The target was an Rrf2 family protein from Lactobacillaceae, a member of a family of bacterial transcriptional regulators.

Target sequence: MKYSLQFSDALHILVYLKMFEENEGITSQQIADSVNTNPTRIRRIMGKLKKAGLICSRSGVANPSLAKSVDEITFLSVYQALDEPQRVIPIDENTNPECPVGRNIKRALAIEYDQLDQVVKQQLAKMTLADLMAKL

Starting design, a helical minibinder of 94 residues: SEMEARMLGEAASRFRRRIRAAGSVSEEDRLKIRTNARLAIRVAAAEIGEEVEIVEENEKDLDDLLEDRIKRIPNSEVRSSLSRALRALREMVQ

Modelled complex:
């Protein structure tokens, strides 16, 4: 099973912004260096975080900051801000529709997997950026 | 590295100035100072070739962990920078 690095990088960006918020401007290059990626990728992820209301620009200058406290930023809110898969365990969409089992298995698995997805969402809703910072 | 240590030391100095101006330590500032100290311990450990597992929740335990490692760092610029993180941690508990 492979999970998205975008989620990890988004959390990293948020922690970086909070830890160094008193600096005289935080550039996408500085964040990119910390994440070990390019600044274009950082700007793309930050755009999603801004659209979701998790970061904002300060007046007069492109100087990103957190829009909420570290206790209010949940892992779920970050996850939902990104283009992440909505399902923890993927379902094979290419089964044979000419077979009664192949035609119906996707729907049945979705019913079962919905229960799992809800448990994961509930847990992510309890985990905060503050919790993550405390574990560094 | 010297750059990492400098980043943490400068952040610590800013935390100290804010605490002194406010006359108290907010819960958010406590989190930031504790987080900065944990990162400083990891930088210090790397400078002396050690691995470290940090499981302590108490600022005093972080204090000891950081101080013990700073003393063994050969690079004076790194020692100076990380000492600023140590001072912020100690001032928080006063």
């Amino acid at each position: 099973m492979k999970y998205s690095l975008q989620f990890s990088d988004a959390l990293h960006i948020l922690v970086y912004l909070k830890m160094f918020e008193e600096n005289e401007g935080i550039t996408s290059q500085q964040i990119a260096d910390s994440v070990n990626t390019n600044p274009t990728r950082i700007r793309r992820i930050m755009g999603k975080l801004k659209k979701a209301g998790l970061i904002c620009s300060r007046s007069g200058v492109a100087n990103p900051s957190l829009a909420k406290s570290v206790d209010e930023i949940t892992f779920l809110s970050v996850y939902q801000a990104l283009d992440e898969p909505q399902r923890v365990i993927p379902i094979d969409e290419n089964t044979n529709p000419e077979c009664p089992v192949g035609r119906n298995i996707k729907r049945a698995l979705a019913i079962e997997y919905d229960q799992l997805d809800q448990v994961v969402k509930q847990q992510l809703a309890k985990m905060t950026l503050a919790d993550l910072m405390a574990k560094l | 590295s010297e750059m990492e240590a400098r980043m943490l030391g400068e952040a610590a100095s800013r935390f100290r100035r804010r605490i002194r101006a406010a006359g108290s330590v907010s819960e958010e500032d406590r989190l930031k100072i504790r987080t900065n100290a944990r990162l400083a311990i990891r930088v210090a450990a790397a400078e002396i070739g050690e691995e470290v597992e940090i499981v302590e929740e108490n600022e005093k335990d972080l204090d000891d962990l950081l101080e013990d490692r700073i003393k063994r760092i050969p690079n004076s610029e790194v020692r100076s920078s990380l000492s600023r993180a140590l001072r912020a941690l100690r001032e928080m508990v006063q």

The site on the target combined a helical stretch (Y16, K18, M19, F20), the loop after it (E21, E22, N23), a second loop (S69, V70) and the C-terminal end (A130, M133, A134, K135, L136). It offered hydrophobic surface bordered by charges of both signs. The structures and binding effects described here, however plausible, were computed and not measured.

## Step 1: R18->L/L31->V

R18->L/L31->V made the design bind the target far worse in the prediction. Binder R18, on helix 1, had formed a salt bridge with target E22, while binder L31, on helix 2, had rested against target A130, M133 and A134. The variant could not be placed reliably on the target. Losing the charge pair or shortening the hydrophobic side chain could each have been responsible. The starting design remained the running best.

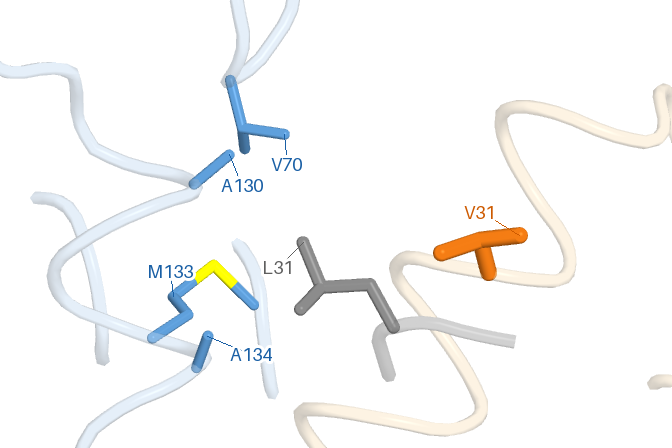
L31->V, with the variant laid onto the earlier pose, showing the old side chain in gray, the new one in orange and target V70, A130, M133 and A134 in blue. Here and below, any dashes link polar atoms that lie close in one sampled model; the text goes by what most predictions agree on, which may be fewer bonds.

## Step 2: A11->D

The predicted effect of A11->D was weaker binding, and it was dropped. Binder A11, on helix 1, had lain against the ring of target F20. No dependable pose emerged for the variant, but a carboxylate is costly to strip of water and probably suited that aromatic surface less well than a methyl group.

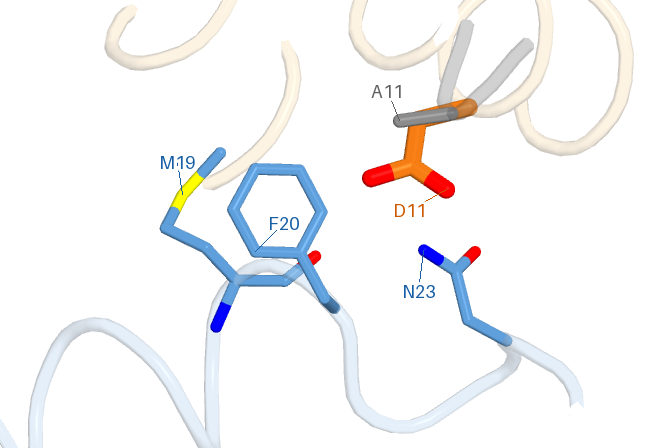
A11->D beside target M19, F20 and N23.

## Step 3: E28->Q

With E28->Q, computed affinity for the target worsened greatly. Binder E28, on helix 2, had leaned on target K18 and formed a salt bridge with it, despite lying near the like charge of target E21. Glutamine kept the size and removed the charge, and the binding mode became uncertain. The attraction to K18 apparently mattered more than any repulsion from E21, and the glutamate stayed.

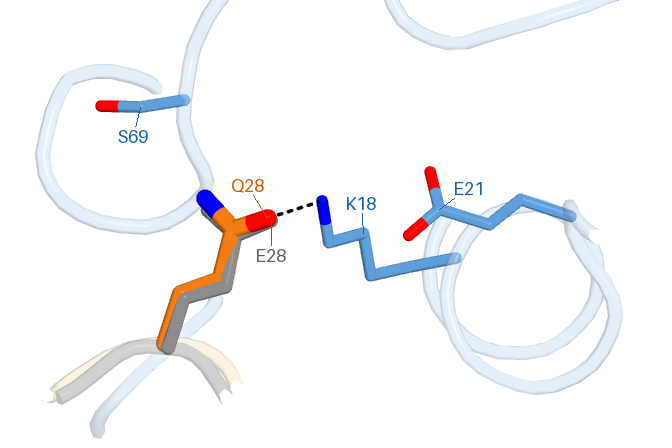
E28->Q with target K18, E21 and S69.

## Step 4: F15->L/L31->K

The modelled grip of the F15->L/L31->K variant loosened sharply, and neither substitution was kept. Binder F15, on helix 1, had only grazed target M19 and E22, whereas L31 had covered the target's A130, M133 and A134. Putting a charge on that nonpolar patch was a plausible cause, but with two changes and no trustworthy pose the blame could not be assigned.

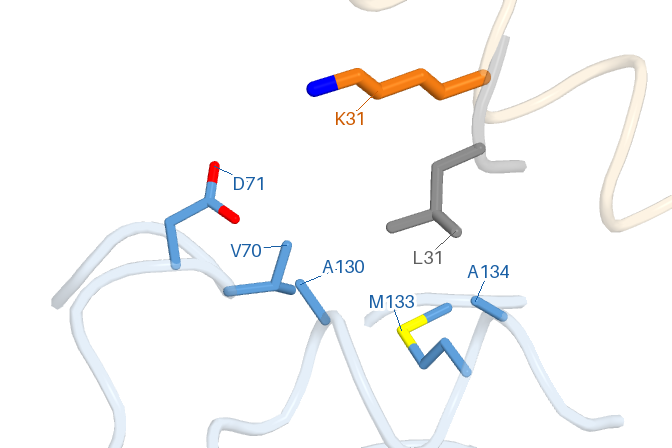
L31->K with target V70, D71, A130, M133 and A134.

## Step 5: M92->L

M92->L was predicted to make the design bind better. Binder position 92 lay on helix 4, and neither methionine nor leucine kept up any contact with the target, so the interface did not explain the gain. This variant became the running best.

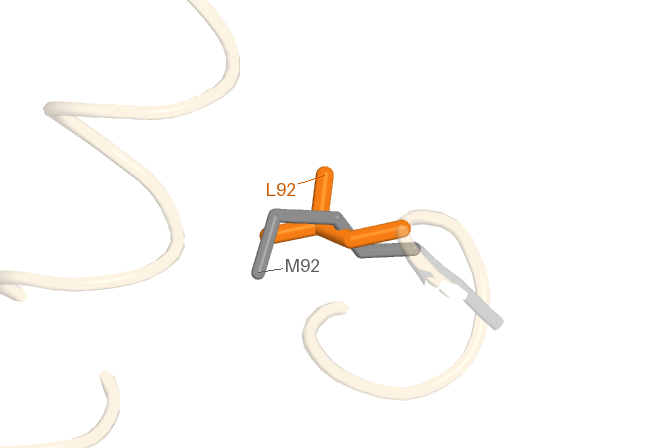
M92->L, with no target residue near enough to be drawn.

## Step 6: R38->E/E57->F

The expected effect of R38->E/E57->F was much weaker binding, and the pair was discarded. Binder R38, on helix 2, had hydrogen-bonded to the backbone of target A134 and L136 and lain against L136. Binder E57, in a loop, had only brushed target A134. The variant had no convincing placement. Glutamate cannot donate hydrogen bonds as arginine does and may have been repelled by the target's terminal carboxylate, although its effect was not isolated.

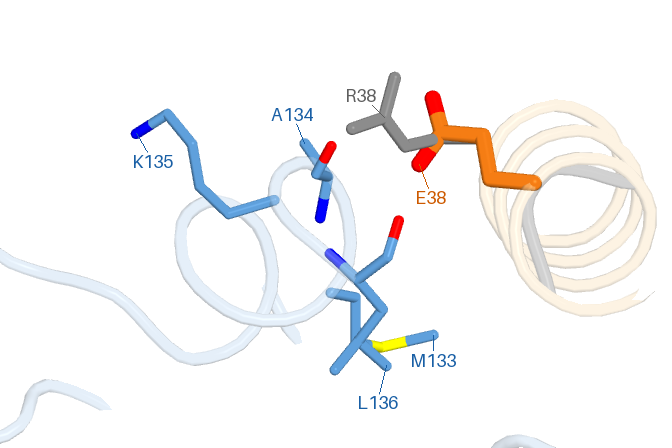
R38->E, with the variant laid onto the earlier pose, beside target M133, A134, K135 and L136.

## Step 7: E57->W

With E57->W, computed affinity improved greatly. The binder's loop residue gave up its faint touch on target A134, and the tryptophan found no lasting partner. The contacts shifted on helix 1 instead: binder L8 settled against target F20, E10 met target N23, and the M7 backbone hydrogen-bonded to N23. Binder M7 lost its packing with target Y16, as did R14 with N23.

The benefit may have been indirect, since no contact of the tryptophan accounted for it. E57->W joined M92->L in the running best.

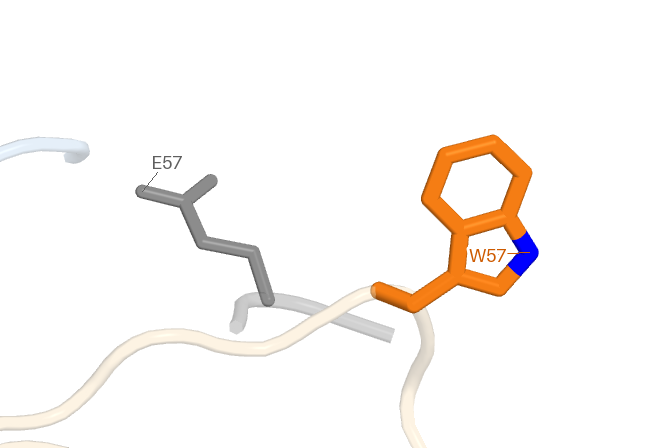
E57->W, with the old binder laid onto the new pose and no target residue close enough to be drawn.

## Step 8: L8->S

The predicted grip of the L8->S variant loosened markedly, so leucine was retained. Binder L8 had just come into contact with target F20, and with serine there the complex had no well-defined arrangement. A small polar residue would cover the ring poorly and also favors a helix less than leucine does. Either could have contributed.

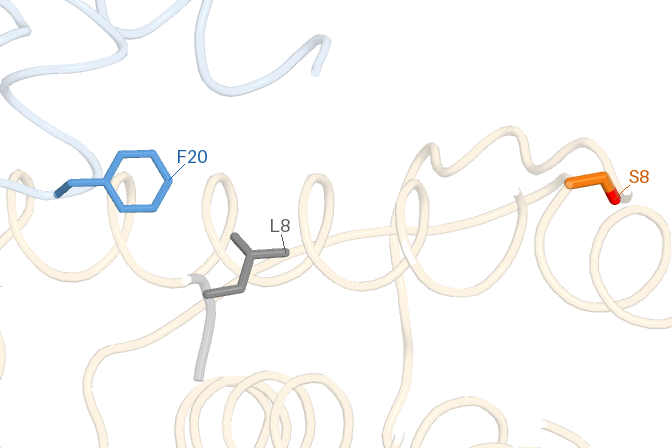
L8->S, with the variant laid onto the earlier pose, next to target F20.

## Step 9: L31->K

L31->K, this time alone, made the modelled binding far worse. Binder L31 had packed against target A130, M133 and A134, whereas the lysine left that patch for a salt bridge with target D71. Other contacts rearranged, with binder E28 reaching target V70 and binder K32 losing its packing with target K18. The new charge pair evidently did not repay the lost hydrophobic contact. Leucine stayed, and the result suggested that the lysine could have sufficed for the loss in step 4.

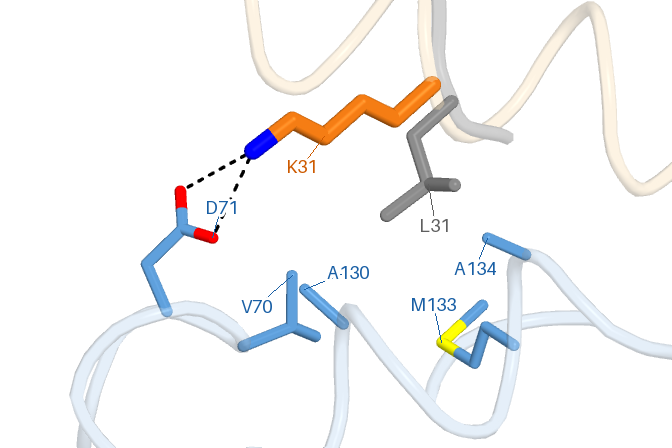
L31->K among target V70, D71, A130, M133 and A134.

## Step 10: R14->G/N36->F

The predicted effect of R14->G/N36->F was stronger binding. On helix 1, binder R14 had lain along target E22 and hydrogen-bonded to its backbone, while glycine hardly reached it. On helix 2, binder N36 had only skimmed target M19, and phenylalanine packed against it. Elsewhere, binder R18 gained a salt bridge with target E21, and binder E28 gained contact with target S69 and a hydrogen bond to the V70 backbone. The helix 1 contacts acquired in step 7 disappeared.

An aromatic ring is a good partner for methionine, and removing the arginine may have let the binder settle differently, but neither substitution was tested alone. Both were carried into the running best.

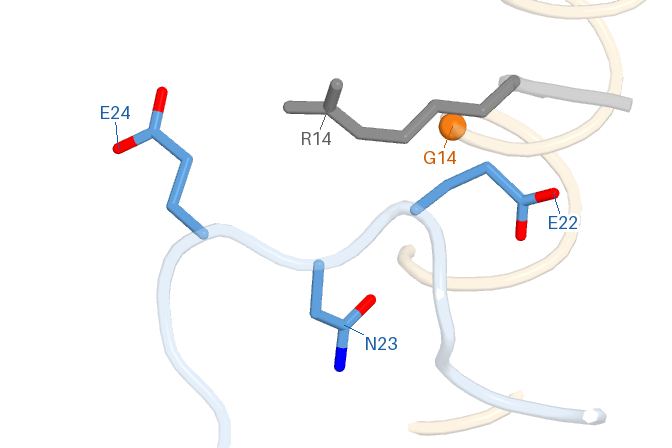
R14->G beside target E22, N23 and E24.

## Step 11: R16->S

With R16->S, computed affinity was roughly maintained. Neither arginine nor serine at this helix 1 position of the binder engaged the target consistently, which fitted the neutral result. The substitution was not adopted.

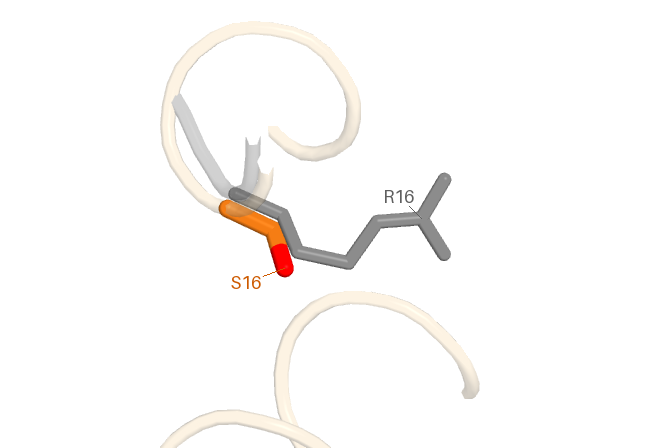
R16->S, with no target residue within drawing range.

## Step 12: E10->V

The modelled grip of the E10->V variant neither tightened nor loosened appreciably. Binder E10, on helix 1, no longer had a stable contact, and valine merely grazed target N23. Little seemed to depend on this side chain, and the running best was unchanged.

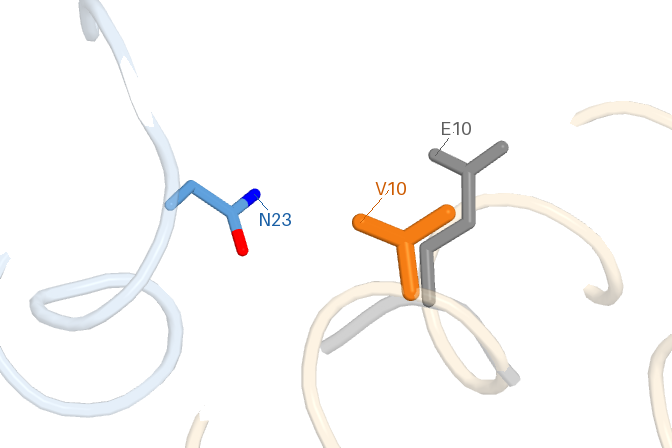
E10->V near target N23.

## Step 13: M7->W/F15->Y

M7->W/F15->Y was predicted to make the design bind far worse, and was set aside. Both helix 1 positions kept their partners, binder residue 7 against target F20 and residue 15 against target E22, on which F15 had by now come to rest. However, the R18 and E28 contacts gained in step 10 were lost. Binder E28 again sat near the like charge of target E21, although binder R38 regained a hydrogen bond to the target's A134 backbone. The larger side chains may have displaced the binder, but this step could not separate their effects.

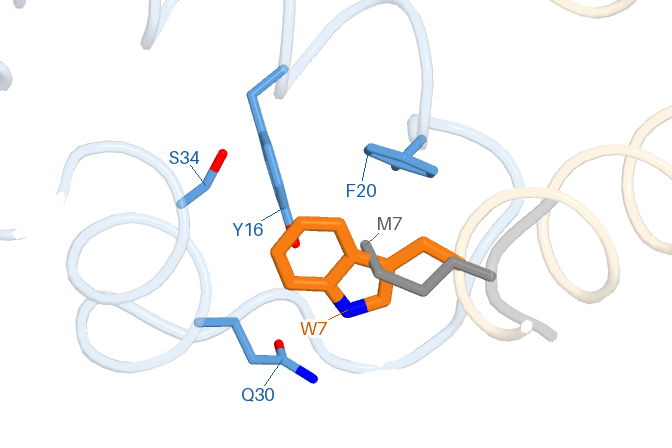
M7->W with target Y16, F20, Q30 and S34.

## Step 14: L39->F

The expected effect of L39->F was binding of about the same strength. Binder L39, on helix 2, had lightly touched target M19 and L136, and phenylalanine packed against both. Fuller contact brought no clear benefit here, and leucine remained.

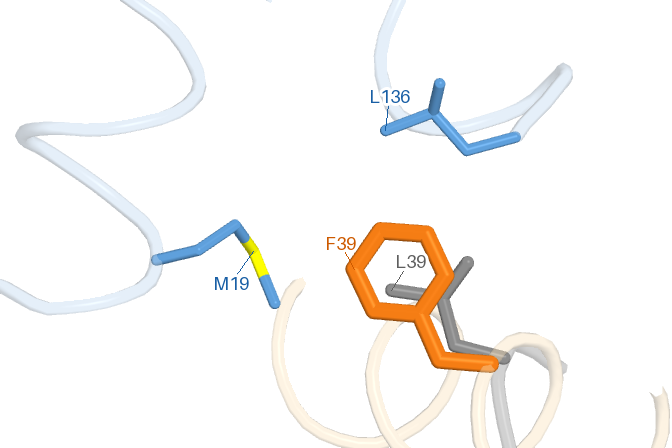
L39->F beside target M19 and L136.

## Step 15: F15->Y

With F15->Y alone, computed affinity worsened greatly. Tyrosine lay against target E22 as phenylalanine had, and the binder's A11 backbone gained a hydrogen bond to target N23. Yet the losses of step 13 recurred: binder R18 lost its salt bridge with target E21, and binder E28 left target S69 and V70 and lay close to E21.

One added hydroxyl was thus enough to reproduce that pattern without M7->W. It may have fitted poorly against the acidic loop and shifted the binder. Phenylalanine was kept.

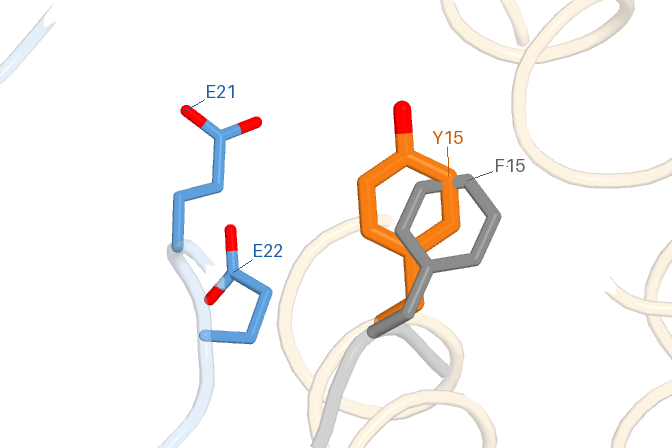
F15->Y with target E21 and E22.

## Step 16: E28->L

The predicted grip of the E28->L variant loosened, and it was not taken forward. Binder E28 had contacted target K18, S69 and V70, with a salt bridge to K18 and a hydrogen bond to the V70 backbone. Leucine could make neither polar interaction and lay against target D71 instead. Together with step 3, this pointed to a need for the carboxylate itself.

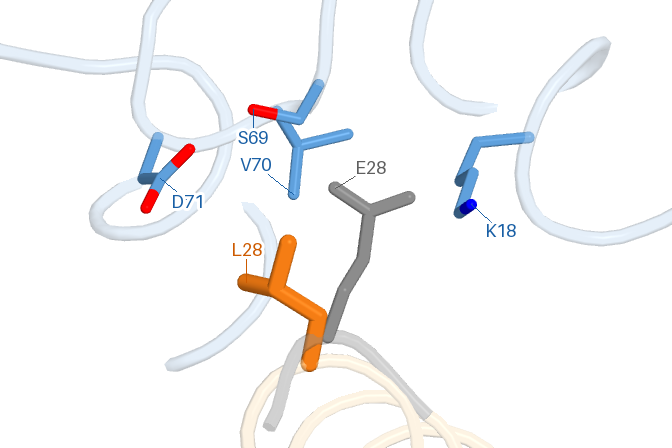
E28->L among target K18, S69, V70 and D71.

## Step 17: A11->E

A11->E made the design bind worse in the prediction, leaving the running best as it was. Where binder A11 had touched only target F20, glutamate packed against M19, F20 and E22 and hydrogen-bonded to N23 and to the backbone of E21 through N23. Binder L8 also returned to target F20. But the new carboxylate sat close to that of target E22, which lost its packing with binder F15 and its salt bridge with binder K32. As with aspartate in step 2, the cost of an acid here probably outweighed whatever it added.

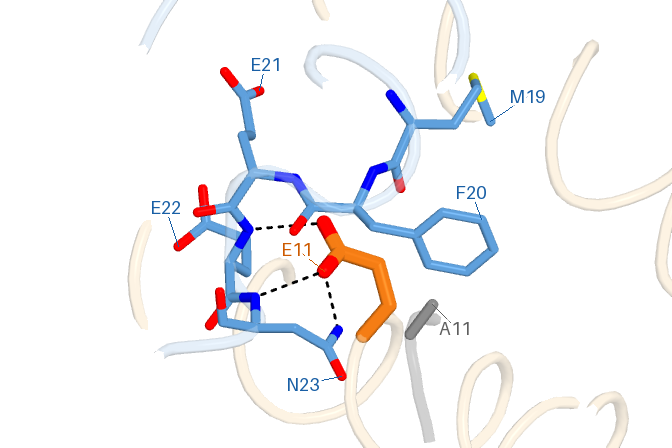
A11->E with target M19, F20, E21, E22 and N23.

## The final design

The best design overall came from step 10 and carried R14->G/N36->F/E57->W/M92->L. It was predicted to bind far better than the start, and its interface was modelled with confidence.

Final sequence: SEMEARMLGEAASGFRRRIRAAGSVSEEDRLKIRTFARLAIRVAAAEIGEEVEIVEWNEKDLDDLLEDRIKRIPNSEVRSSLSRALRALRELVQ

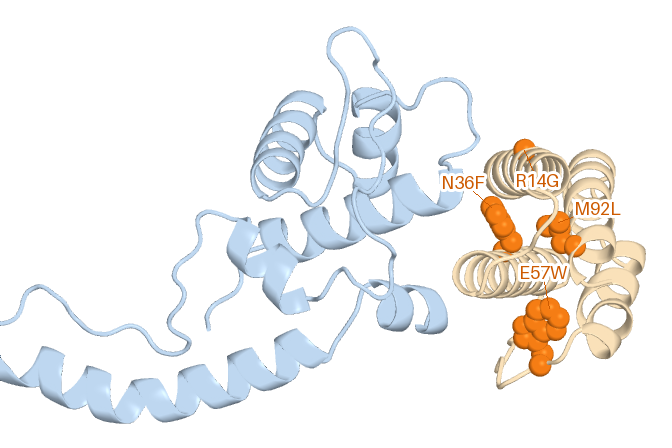
The whole final complex, with the target in pale blue, the binder in pale orange and the side chains that differ from the start as orange spheres.

## What the target wanted

The predictions favored a largely hydrophobic center on binder helix 2: leucine at 31 against target A130, M133 and A134, threonine at 35 against M19 and L136, and phenylalanine at 36 against M19. Of these, T35 was never varied, and F36 was tested only together with G14. On helix 1, binder M7 and a small, uncharged A11 covered target F20, while F15 lay against target E22.

Around that center, they favored complementary charges. The evidence was clearest for glutamate at binder 28, facing target K18 and the V70 backbone. Binder R18 and K32 paired with target E21 and E22, and binder R38 held the backbone of target L136, though none of these three was changed alone. Binder W57 and L92 improved predicted binding for reasons the contacts did not reveal, and positions 10, 16 and 39 each tolerated the one substitution tried.

The predictions argued against an acid at binder 11, serine at 8, tyrosine at 15, a neutral residue at 28 and lysine at 31. They favored preserving the hydrophobic packing and the charge pairs with target K18, E21 and E22 over adding new contacts at their expense.